A phenylalanine in a loop just ahead of a helix was the landmark of this site on single-stranded DNA-binding protein, offering an aromatic surface to a nanobody (VHH). Every structure described here was computed, as was every verdict on binding; nothing was measured.

Target sequence: MPELKSWERSQICGNIGSVEVKRSREQTPYIEMRVCVDRHSGGNKQAVWYKVLMFGTMARDGEALKARYTIGRQVIVEGRPQNEAYKKGDGSAGLDQAIIAISMPELVGSRQQAKAA

Starting nanobody: QVQLVESGGGLVQAGGSLRLSCAASERTSDIFEMGWFRQAPGKEREFVAAIFIYGGLTDYADSVKGRFTISRDNNKNTISLQMNSLKPEDTAVYYCAALGFGKLRPGESGYDHWGQGTQVTVSS

Here is the predicted structure of the unmutated complex.
């Protein structure tokens, strides 16, 4: 019997707020994409921002990616969650919600308005 | 620690084929991507092909598209590079490389495990 392994997977669908091409200290490109997910609960609306990180060869051509993933477009992102707690300036806890994409974010064919941050 | 071992290199005439293999050590469950790079004498190391461990997405350098195929054997954490229609320009040392999940953070990135390399020589 093969040994069971733990894993985590997250999937979100939201709108692109920004796409940044960045480089590591070793000059390897990676993409930092911010995606807004609107949550609705009890008549309330809350914008939740996710940092979507694209590493490896999916991030190799950053200019092509910026041309593909334009602000306001709707995307489905699947990846490994990488949330990090941090301390805000007032001493309270904050949560940096991030997803390491394991596949190319999927563009949804419908037109979408850009979301305000 | 991940260890990578290449095999399958050698001498082949132009137009021929070779298949490279790379086996990763048993601590490979945290590998995000594996790939092949090559370095010809006097040149910088260049990307050849990569495969994402989850989902099997592949990517290739323009110079090898249509001729090279990267694939993965899930049972052994082994990747292969089938190289067809080889040209003298493909002559290089081919390196297997791996990118682990532990290195996927803003400001930190890059293939963090490398094999020793295997020589591929294509004669005309």
């Amino acid at each position: 019997m093969p040994e069971l392994k733990s894993w985590e997977r997250s999937q979100i669908c939201g709108n692109i707020g920004s796409v940044e091409v960045k480089r590591s200290r070793e000059q390897t490109p990676y993409i930092e994409m911010r995606v807004c997910v609107d949550r609705h609960s009890g008549g309330n609306k809350q914008a939740v921002w996710y940092k979507v990180l694209m590493f490896g060869t999916m991030a190799r051509d950053g200019e092509a990616l910026k041309a593909r993933y334009t602000i306001g477009r709707q995307v489905i992102v699947e990846g490994r969650p990488q949330n990090e707690a941090y301390k805000k300036g007032d001493g309270s806890a904050g949560l940096d919600q991030a997803i390491i994409a394991i596949s190319m974010p999927e563009l949804v064919g419908s037109r979408q308005q850009a979301k305000a941050a | 620690q991940v260890q990578l071992v290449e095999s399958g290199g050698g001498l082949v005439q132009a137009g021929g084929s070779l298949r490279l293999s790379c086996a990763a050590s048993e601590r490979t469950s945290d590998i995000f991507e594996m790939g092949w790079f090559r370095q010809a004498p006097g040149k910088e190391r260049e990307f050849v092909a990569a495969i994402f461990i989850y989902g099997g997405l592949t990517d290739y350098a323009d110079s090898v598209k249509g001729r090279f195929t990267i694939s993965r054997d899930n049972n052994k954490n082994t990747i292969s590079l089938q190289m067809n229609s080889l040209k003298p320009e493909d002559t290089a040392v081919y390196y297997c490389a791996a990118l682990g999940f532990g290195k996927l953070r803003p400001g930190e990135s890059g293939y963090d495990h490398w094999g020793q390399g295997t020589q591929v020589t294509v004669s005309s």

Numbering runs sequentially along each chain, without an antibody scheme, and residues belong to the nanobody unless marked as the target's. In the starting model, CDR1 and CDR3 both touched that landmark, target Phe55, while CDR2 lay against the helix carrying target Thr57, Met58 and Arg60. This design served as the initial running best.

## Candidate 1

With p.Leu57Met and p.Asp59Lys in CDR2, predicted affinity decreased. Leu57 had rested on target Met104, and Asp59 had formed a salt bridge with target Arg60. The variant could not be placed reliably, so its contacts were unknown, but a lysine facing that arginine would plausibly turn attraction into repulsion.

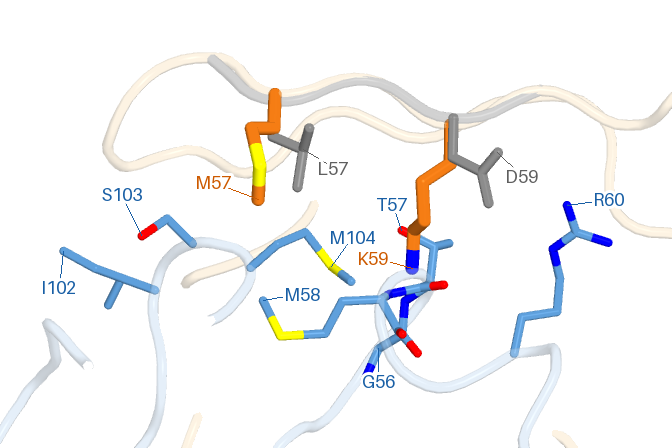
Edits p.Leu57Met and p.Asp59Lys are overlaid on the earlier pose near target Arg60 and Met104, with old side chains gray, new ones orange and target residues blue. Each close-up shows one of several predicted models, with close polar atoms joined by dashes; the text counts only contacts that most of the models share.

## Candidate 2

Combining p.Ala50His in CDR2 with p.Leu104Ile in CDR3 gave a poorer predicted binder, with no dependable pose. Ala50 had sat against target Thr57, where histidine may have been too bulky. Leu104 had nestled against target Phe55 and Ile100, a fit that isoleucine's earlier branching could have disturbed.

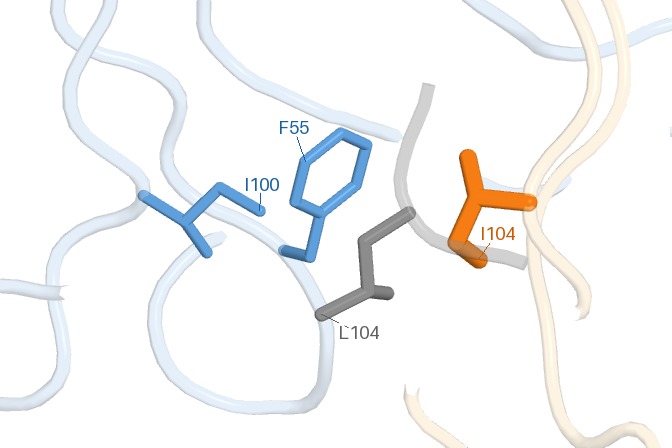
Edit p.Leu104Ile is overlaid on the earlier pose beside target Phe55 and Ile100.

## Candidate 3

The variant carrying p.Leu57Phe and p.Leu104Tyr was predicted to bind worse. Both leucines had lain on hydrophobic side chains, and Leu104 had also made a backbone hydrogen bond to target Gln82. Rigid rings may have fitted these spots badly, though the model was too uncertain to show it.

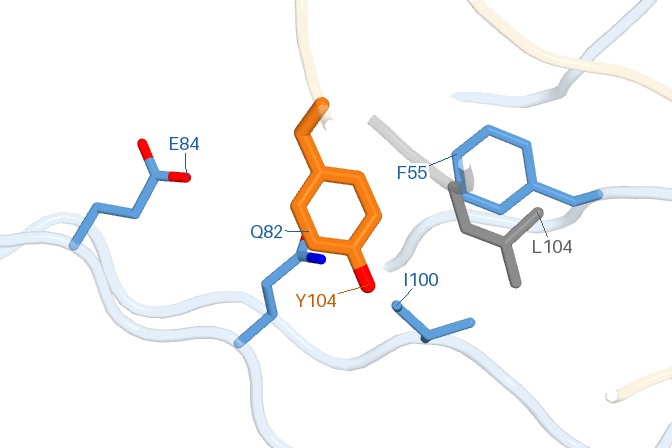
Edit p.Leu104Tyr is overlaid on the earlier pose among target Phe55, Gln82 and Ile100.

## Candidate 4

After p.Pro106Leu and p.Gly110Ser, both in CDR3, computed binding went down. Pro106 had leaned on target Tyr30 and Leu53, whereas Gly110 had only grazed target Glu26 and Thr28. No convincing pose emerged. Proline restricts the backbone and glycine frees it, so either edit could have reshaped the loop.

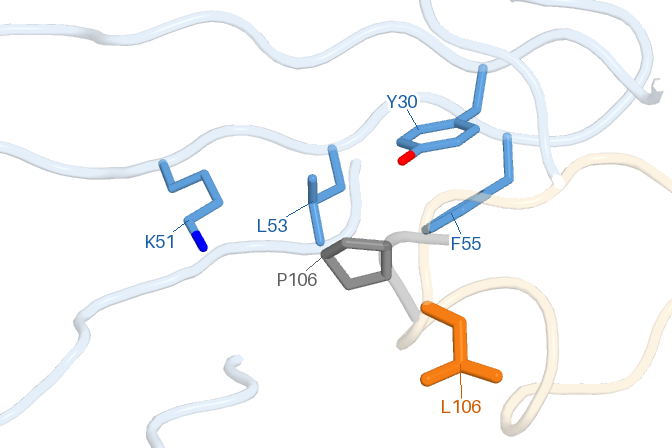
Edit p.Pro106Leu is overlaid on the earlier pose near target Tyr30 and Leu53.

## Candidate 5

Edits p.Phe52Tyr in CDR2 and p.Leu104Ala yielded what was expected to be a weaker binder, again without a trustworthy pose. Phe52 had covered target Thr57 and Met58, where an added hydroxyl may have lacked a partner. Alanine would have given up most of Leu104's hydrophobic contact.

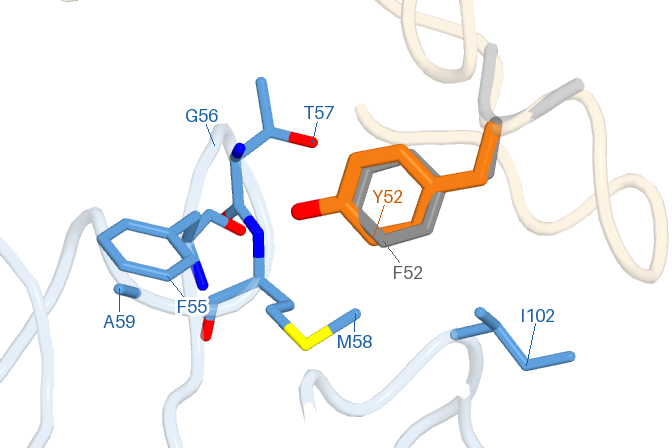
Edit p.Phe52Tyr is overlaid on the earlier pose beside target Thr57 and Met58.

## Candidate 6

Predicted affinity fell with p.Phe32Glu in CDR1 and p.Phe52Leu, and the docking became uncertain. Phe32 had lain against target Phe55 and Ile102, and burying a carboxylate there would probably be costly. Leucine kept position 52 hydrophobic, making it the milder change chemically.

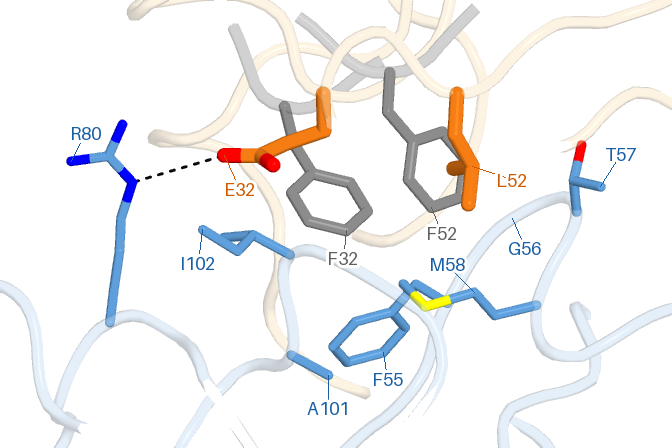
Edits p.Phe32Glu and p.Phe52Leu are shown with target Phe55, Met58 and Ile102.

## Candidate 7

Pairing p.Tyr54Ser in CDR2 with p.Arg105Tyr in CDR3 made a poorer predicted binder. Tyr54 had rested on target Ile102, a contact serine could hardly replace, while Arg105 had merely brushed target Phe55 and Gln82. Without a credible pose, the lost ring remained only a possible cause.

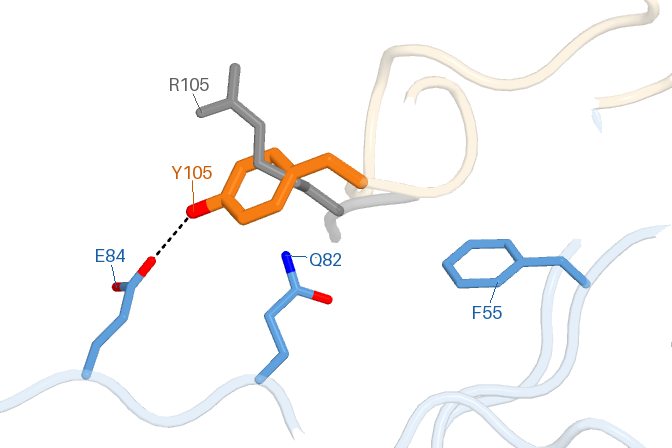
Edit p.Arg105Tyr is shown near target Phe55, Gln82 and Glu84.

## Candidate 8

Computed binding declined with p.Glu33Ala in CDR1 and p.Tyr54Phe, leaving the pose unresolved. Glu33 had hydrogen-bonded to both the side chain and backbone of target Thr57. An acid suits the start of a helix, where backbone NH groups are exposed, so its removal looked more disruptive than losing Tyr54's hydroxyl.

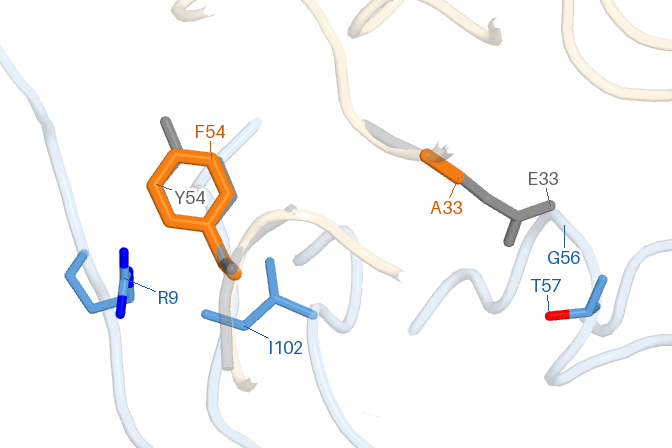
Edits p.Glu33Ala and p.Tyr54Phe are overlaid on the earlier pose near target Gly56, Thr57 and Ile102.

## Candidate 9

With p.Phe52Leu and, in CDR3, p.Gly107Glu, predicted affinity increased, and this became the running best. Leu52 kept contact with target Met58 but left target Thr57, while Leu57 gained contact with both. The backbone of Ser29 in CDR1 now hydrogen-bonded to target Arg80.

Glu107 hardly engaged the target, giving up the glycine's backbone bonds to target Arg25 and Tyr30. Phe32 also lost target Ile102, and Phe47 and Ala50 drew away from target Thr57. These mixed shifts did not clearly explain the gain, but tolerance of Leu52 pointed toward Glu32 as the trouble in candidate 6.

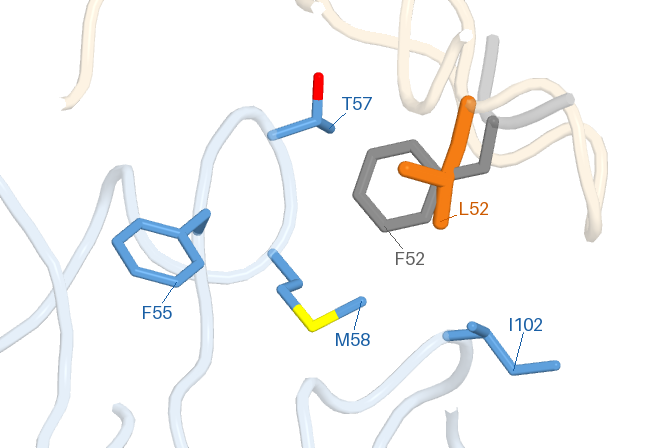
Edit p.Phe52Leu is shown beside target Thr57 and Met58.

## Candidate 10

Adding p.Ala50Leu and p.Pro106Arg produced a variant predicted to bind far worse, with no reliable placement. Ala50 had been only just within reach of target Thr57, and Pro106 had lain on target Tyr30. As in candidates 2 and 4, crowding at position 50 or loss of the proline's constraint could have been responsible.

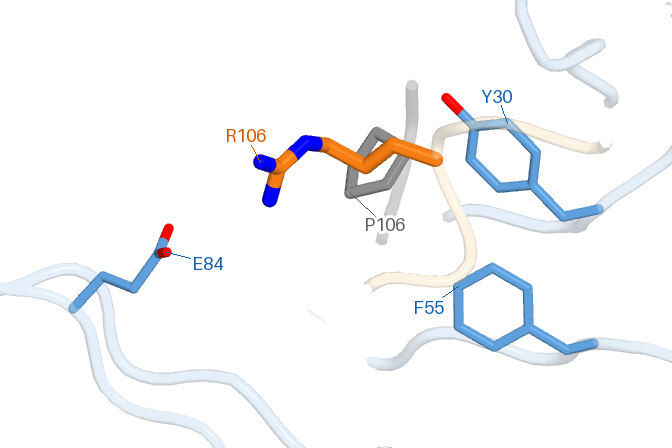
Edit p.Pro106Arg is overlaid on the earlier pose near target Tyr30 and Phe55.

## Candidate 11

The design with p.Phe32Tyr and p.Arg105Gly was expected to be a stronger binder and took over as the running best. Tyr32 kept the ring contact with target Phe55, added target Ile100, and hydrogen-bonded to the backbone of target Phe55 and Ala101. Tyrosine seemed well suited to this hydrophobic patch edged by polar backbone.

Gly105, like the arginine, made little contact but may have let CDR3 settle. Pro106 gained a backbone bond to target Arg25, and Glu107 a salt bridge with it. In CDR2, Gly55 bonded backbone to backbone with target Ile102. Neither edit could be credited alone.

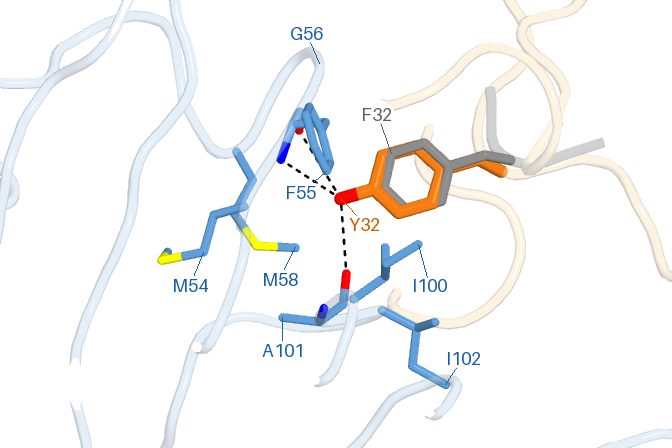
Edit p.Phe32Tyr is shown among target Phe55, Ile100 and Ala101.

## Candidate 12

Edits p.Glu107Gly and p.Gly110Glu lowered computed binding. The salt bridge with target Arg25 disappeared, and Phe101 in CDR3 lost contact with target Ile100. Where Gly110 had made no lasting contact, Glu110 pressed against target Glu26, probably at the cost of repulsion between the acids.

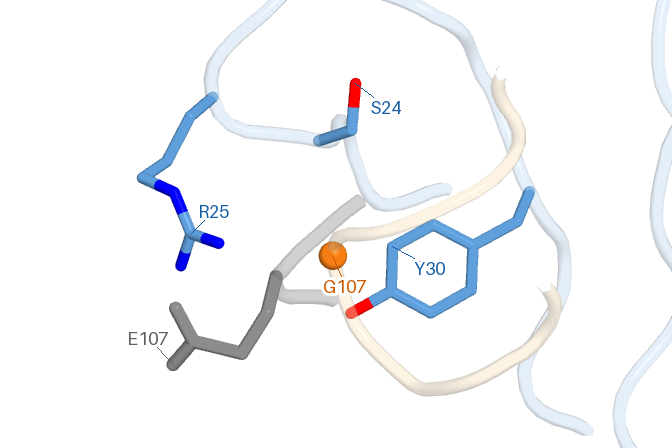
Edit p.Glu107Gly is shown near target Ser24, Arg25 and Tyr30.

## Candidate 13

Predicted affinity decreased sharply with p.Tyr32Phe and p.Ser109Gly, and no secure pose remained. Each edit removed a hydroxyl: Tyr32 had bonded to the target backbone, and Ser109 in CDR3 had bonded to target Ser24 while touching target Thr28. Earlier designs had docked with Phe32, so added flexibility at position 109 may have contributed.

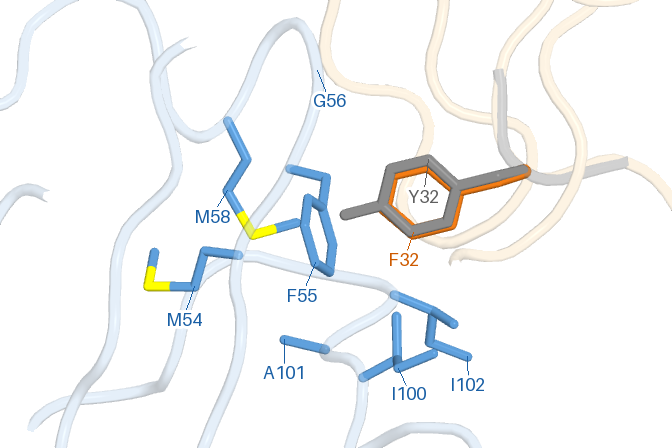
Edit p.Tyr32Phe is overlaid on the earlier pose among target Phe55, Ile100 and Ala101.

## Candidate 14

The CDR3 pair p.Glu108Arg and p.Ser109Pro left predicted affinity about the same and was not carried forward. Glu108 had skimmed target Glu26, and Arg108 found no steady partner. Pro109 lost the hydrogen bond to target Ser24 but lay against target Ser24, Thr28 and Phe55, perhaps compensating through packing.

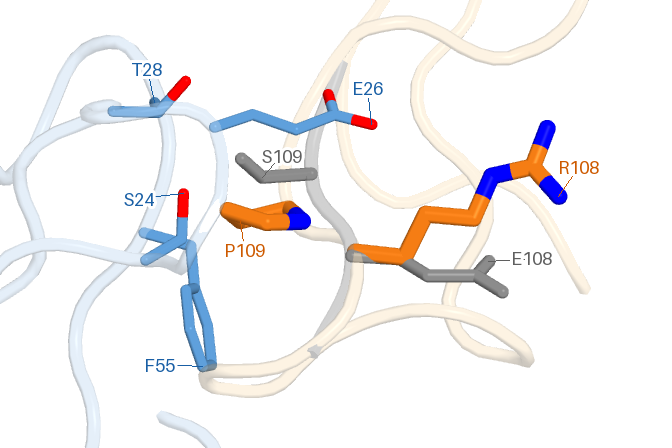
Edits p.Glu108Arg and p.Ser109Pro are shown with target Ser24, Glu26, Thr28 and Phe55.

## Candidate 15

With p.Gly55Gln and p.Glu107Asp, computed binding held roughly level, so the running best stood. Gln55 traded the glycine's backbone bond to target Ile102 for contact with target Ser103 and Met104, including a hydrogen bond to the latter's backbone. The shorter Asp107 still formed the salt bridge with target Arg25.

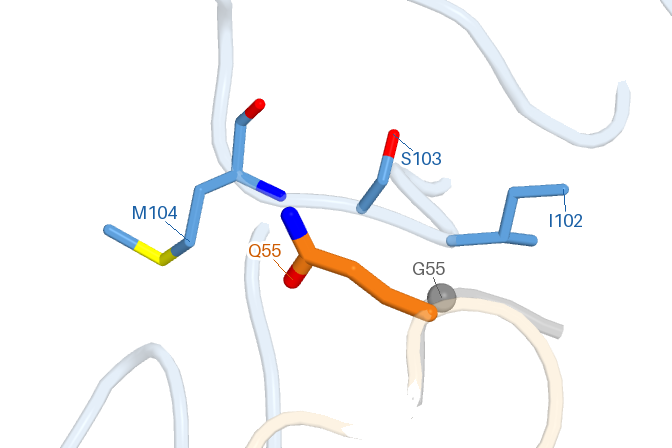
Edit p.Gly55Gln is shown beside target Ile102, Ser103 and Met104.

## Candidate 16

Edits p.Leu52Ile and p.Glu107Ser gave a comparable predicted binder and were not kept. Ile52 touched target Thr57 as well as target Met58. Ser107 gave up the salt bridge with target Arg25, and Ser29 lost its bond to target Arg80. Either these links mattered little or the extra packing offset them.

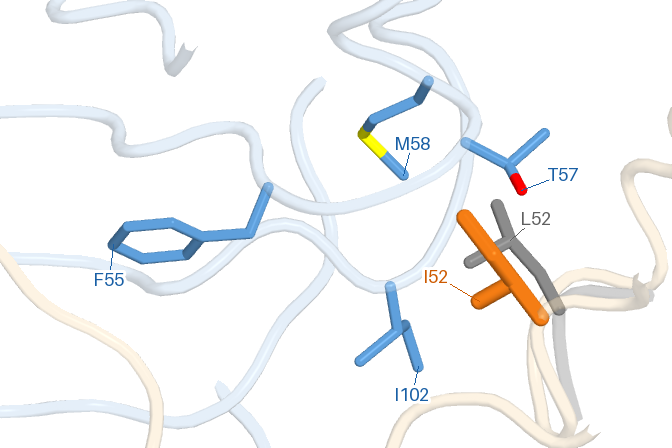
Edit p.Leu52Ile is shown beside target Thr57 and Met58.

## Candidate 17

Together, p.Gly55Ser and p.Glu108Arg gave a design predicted to bind far better, which became the running best. Ser55 rested on target Ser103 in place of the glycine's bond to target Ile102. Arg108 lay against target Glu26, replacing a like charge with a complementary one, though without a salt bridge.

Nearby, Ser109 exchanged packing on target Thr28 for a bond to its backbone and gained contact with target Tyr30. The backbone of Gly110 bonded to target Glu26, while Ser29 lost its bond to target Arg80. A better-seated CDR3 may explain the gain, but Arg108 had brought none alongside Pro109, so it could not take sole credit.

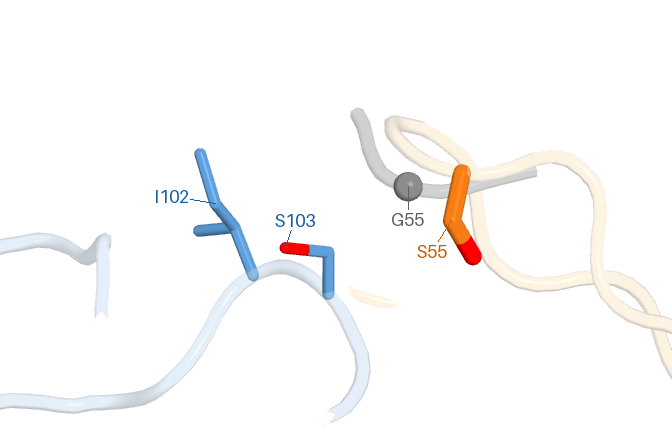
Edit p.Gly55Ser is shown beside target Ile102 and Ser103.

## Candidate 18

After p.Ser29Phe and p.Gly110Glu, computed binding went down steeply. Ser29 had been marginal near target Arg80, and Phe29 made no stable contact. Glu110 lost the backbone bond to target Glu26, Arg108 left that residue, and Ser109 lost its bonds to target Ser24 and Thr28. Leu57 gained target Met58, evidently too little to compensate. As in candidate 12, an acid at position 110 appeared ill suited.

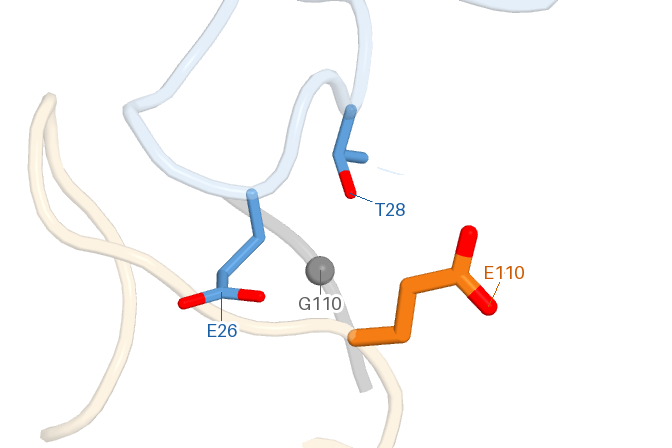
Edit p.Gly110Glu is shown near target Glu26 and Thr28.

## What the predictions favored

Candidate 17 was the best overall, with a confidently modelled interface and far higher predicted affinity than the start. It carried p.Phe32Tyr, p.Phe52Leu, p.Gly55Ser, p.Arg105Gly, p.Gly107Glu and p.Glu108Arg.

Final nanobody: QVQLVESGGGLVQAGGSLRLSCAASERTSDIYEMGWFRQAPGKEREFVAAILIYSGLTDYADSVKGRFTISRDNNKNTISLQMNSLKPEDTAVYYCAALGFGKLGPERSGYDHWGQGTQVTVSS

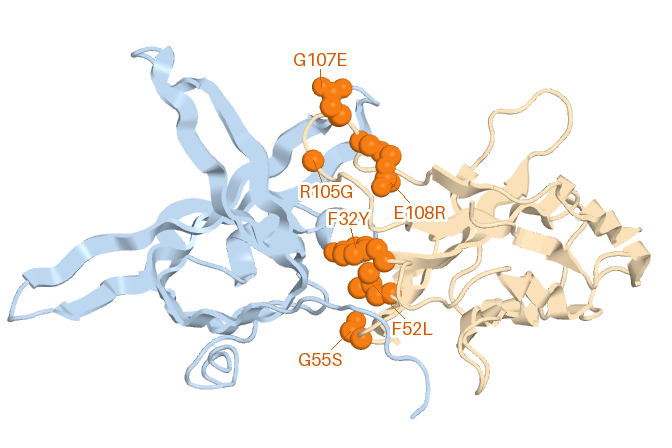
The final complex is shown with the target pale blue, the binder pale orange and side chains that differ from the start as orange spheres.

Because edits came in pairs, preferences at single positions remained inferences. Around target Phe55, Ile100 and Ile102, the predictions favored hydrophobic cover from Tyr32, Tyr54, Phe101 and Leu104, with Tyr32 also bonding to the backbone. At the target's helix, they favored the acids Glu33 and Asp59 toward target Thr57 and Arg60, and leucine or isoleucine at position 52 against target Met58.

Along target Ser24 to Tyr30, they favored a hydrogen-bonded CDR3 with Pro106, Arg108, Ser109 and Gly110. An acid at position 107 suited target Arg25 but appeared replaceable, and the best design had small residues at positions 55 and 105.

The changes to avoid, on these predictions, were an acid at position 32 or 110, a positive charge at 59, bulk at 50, and replacement of Glu33, Tyr54, Leu104 or Pro106.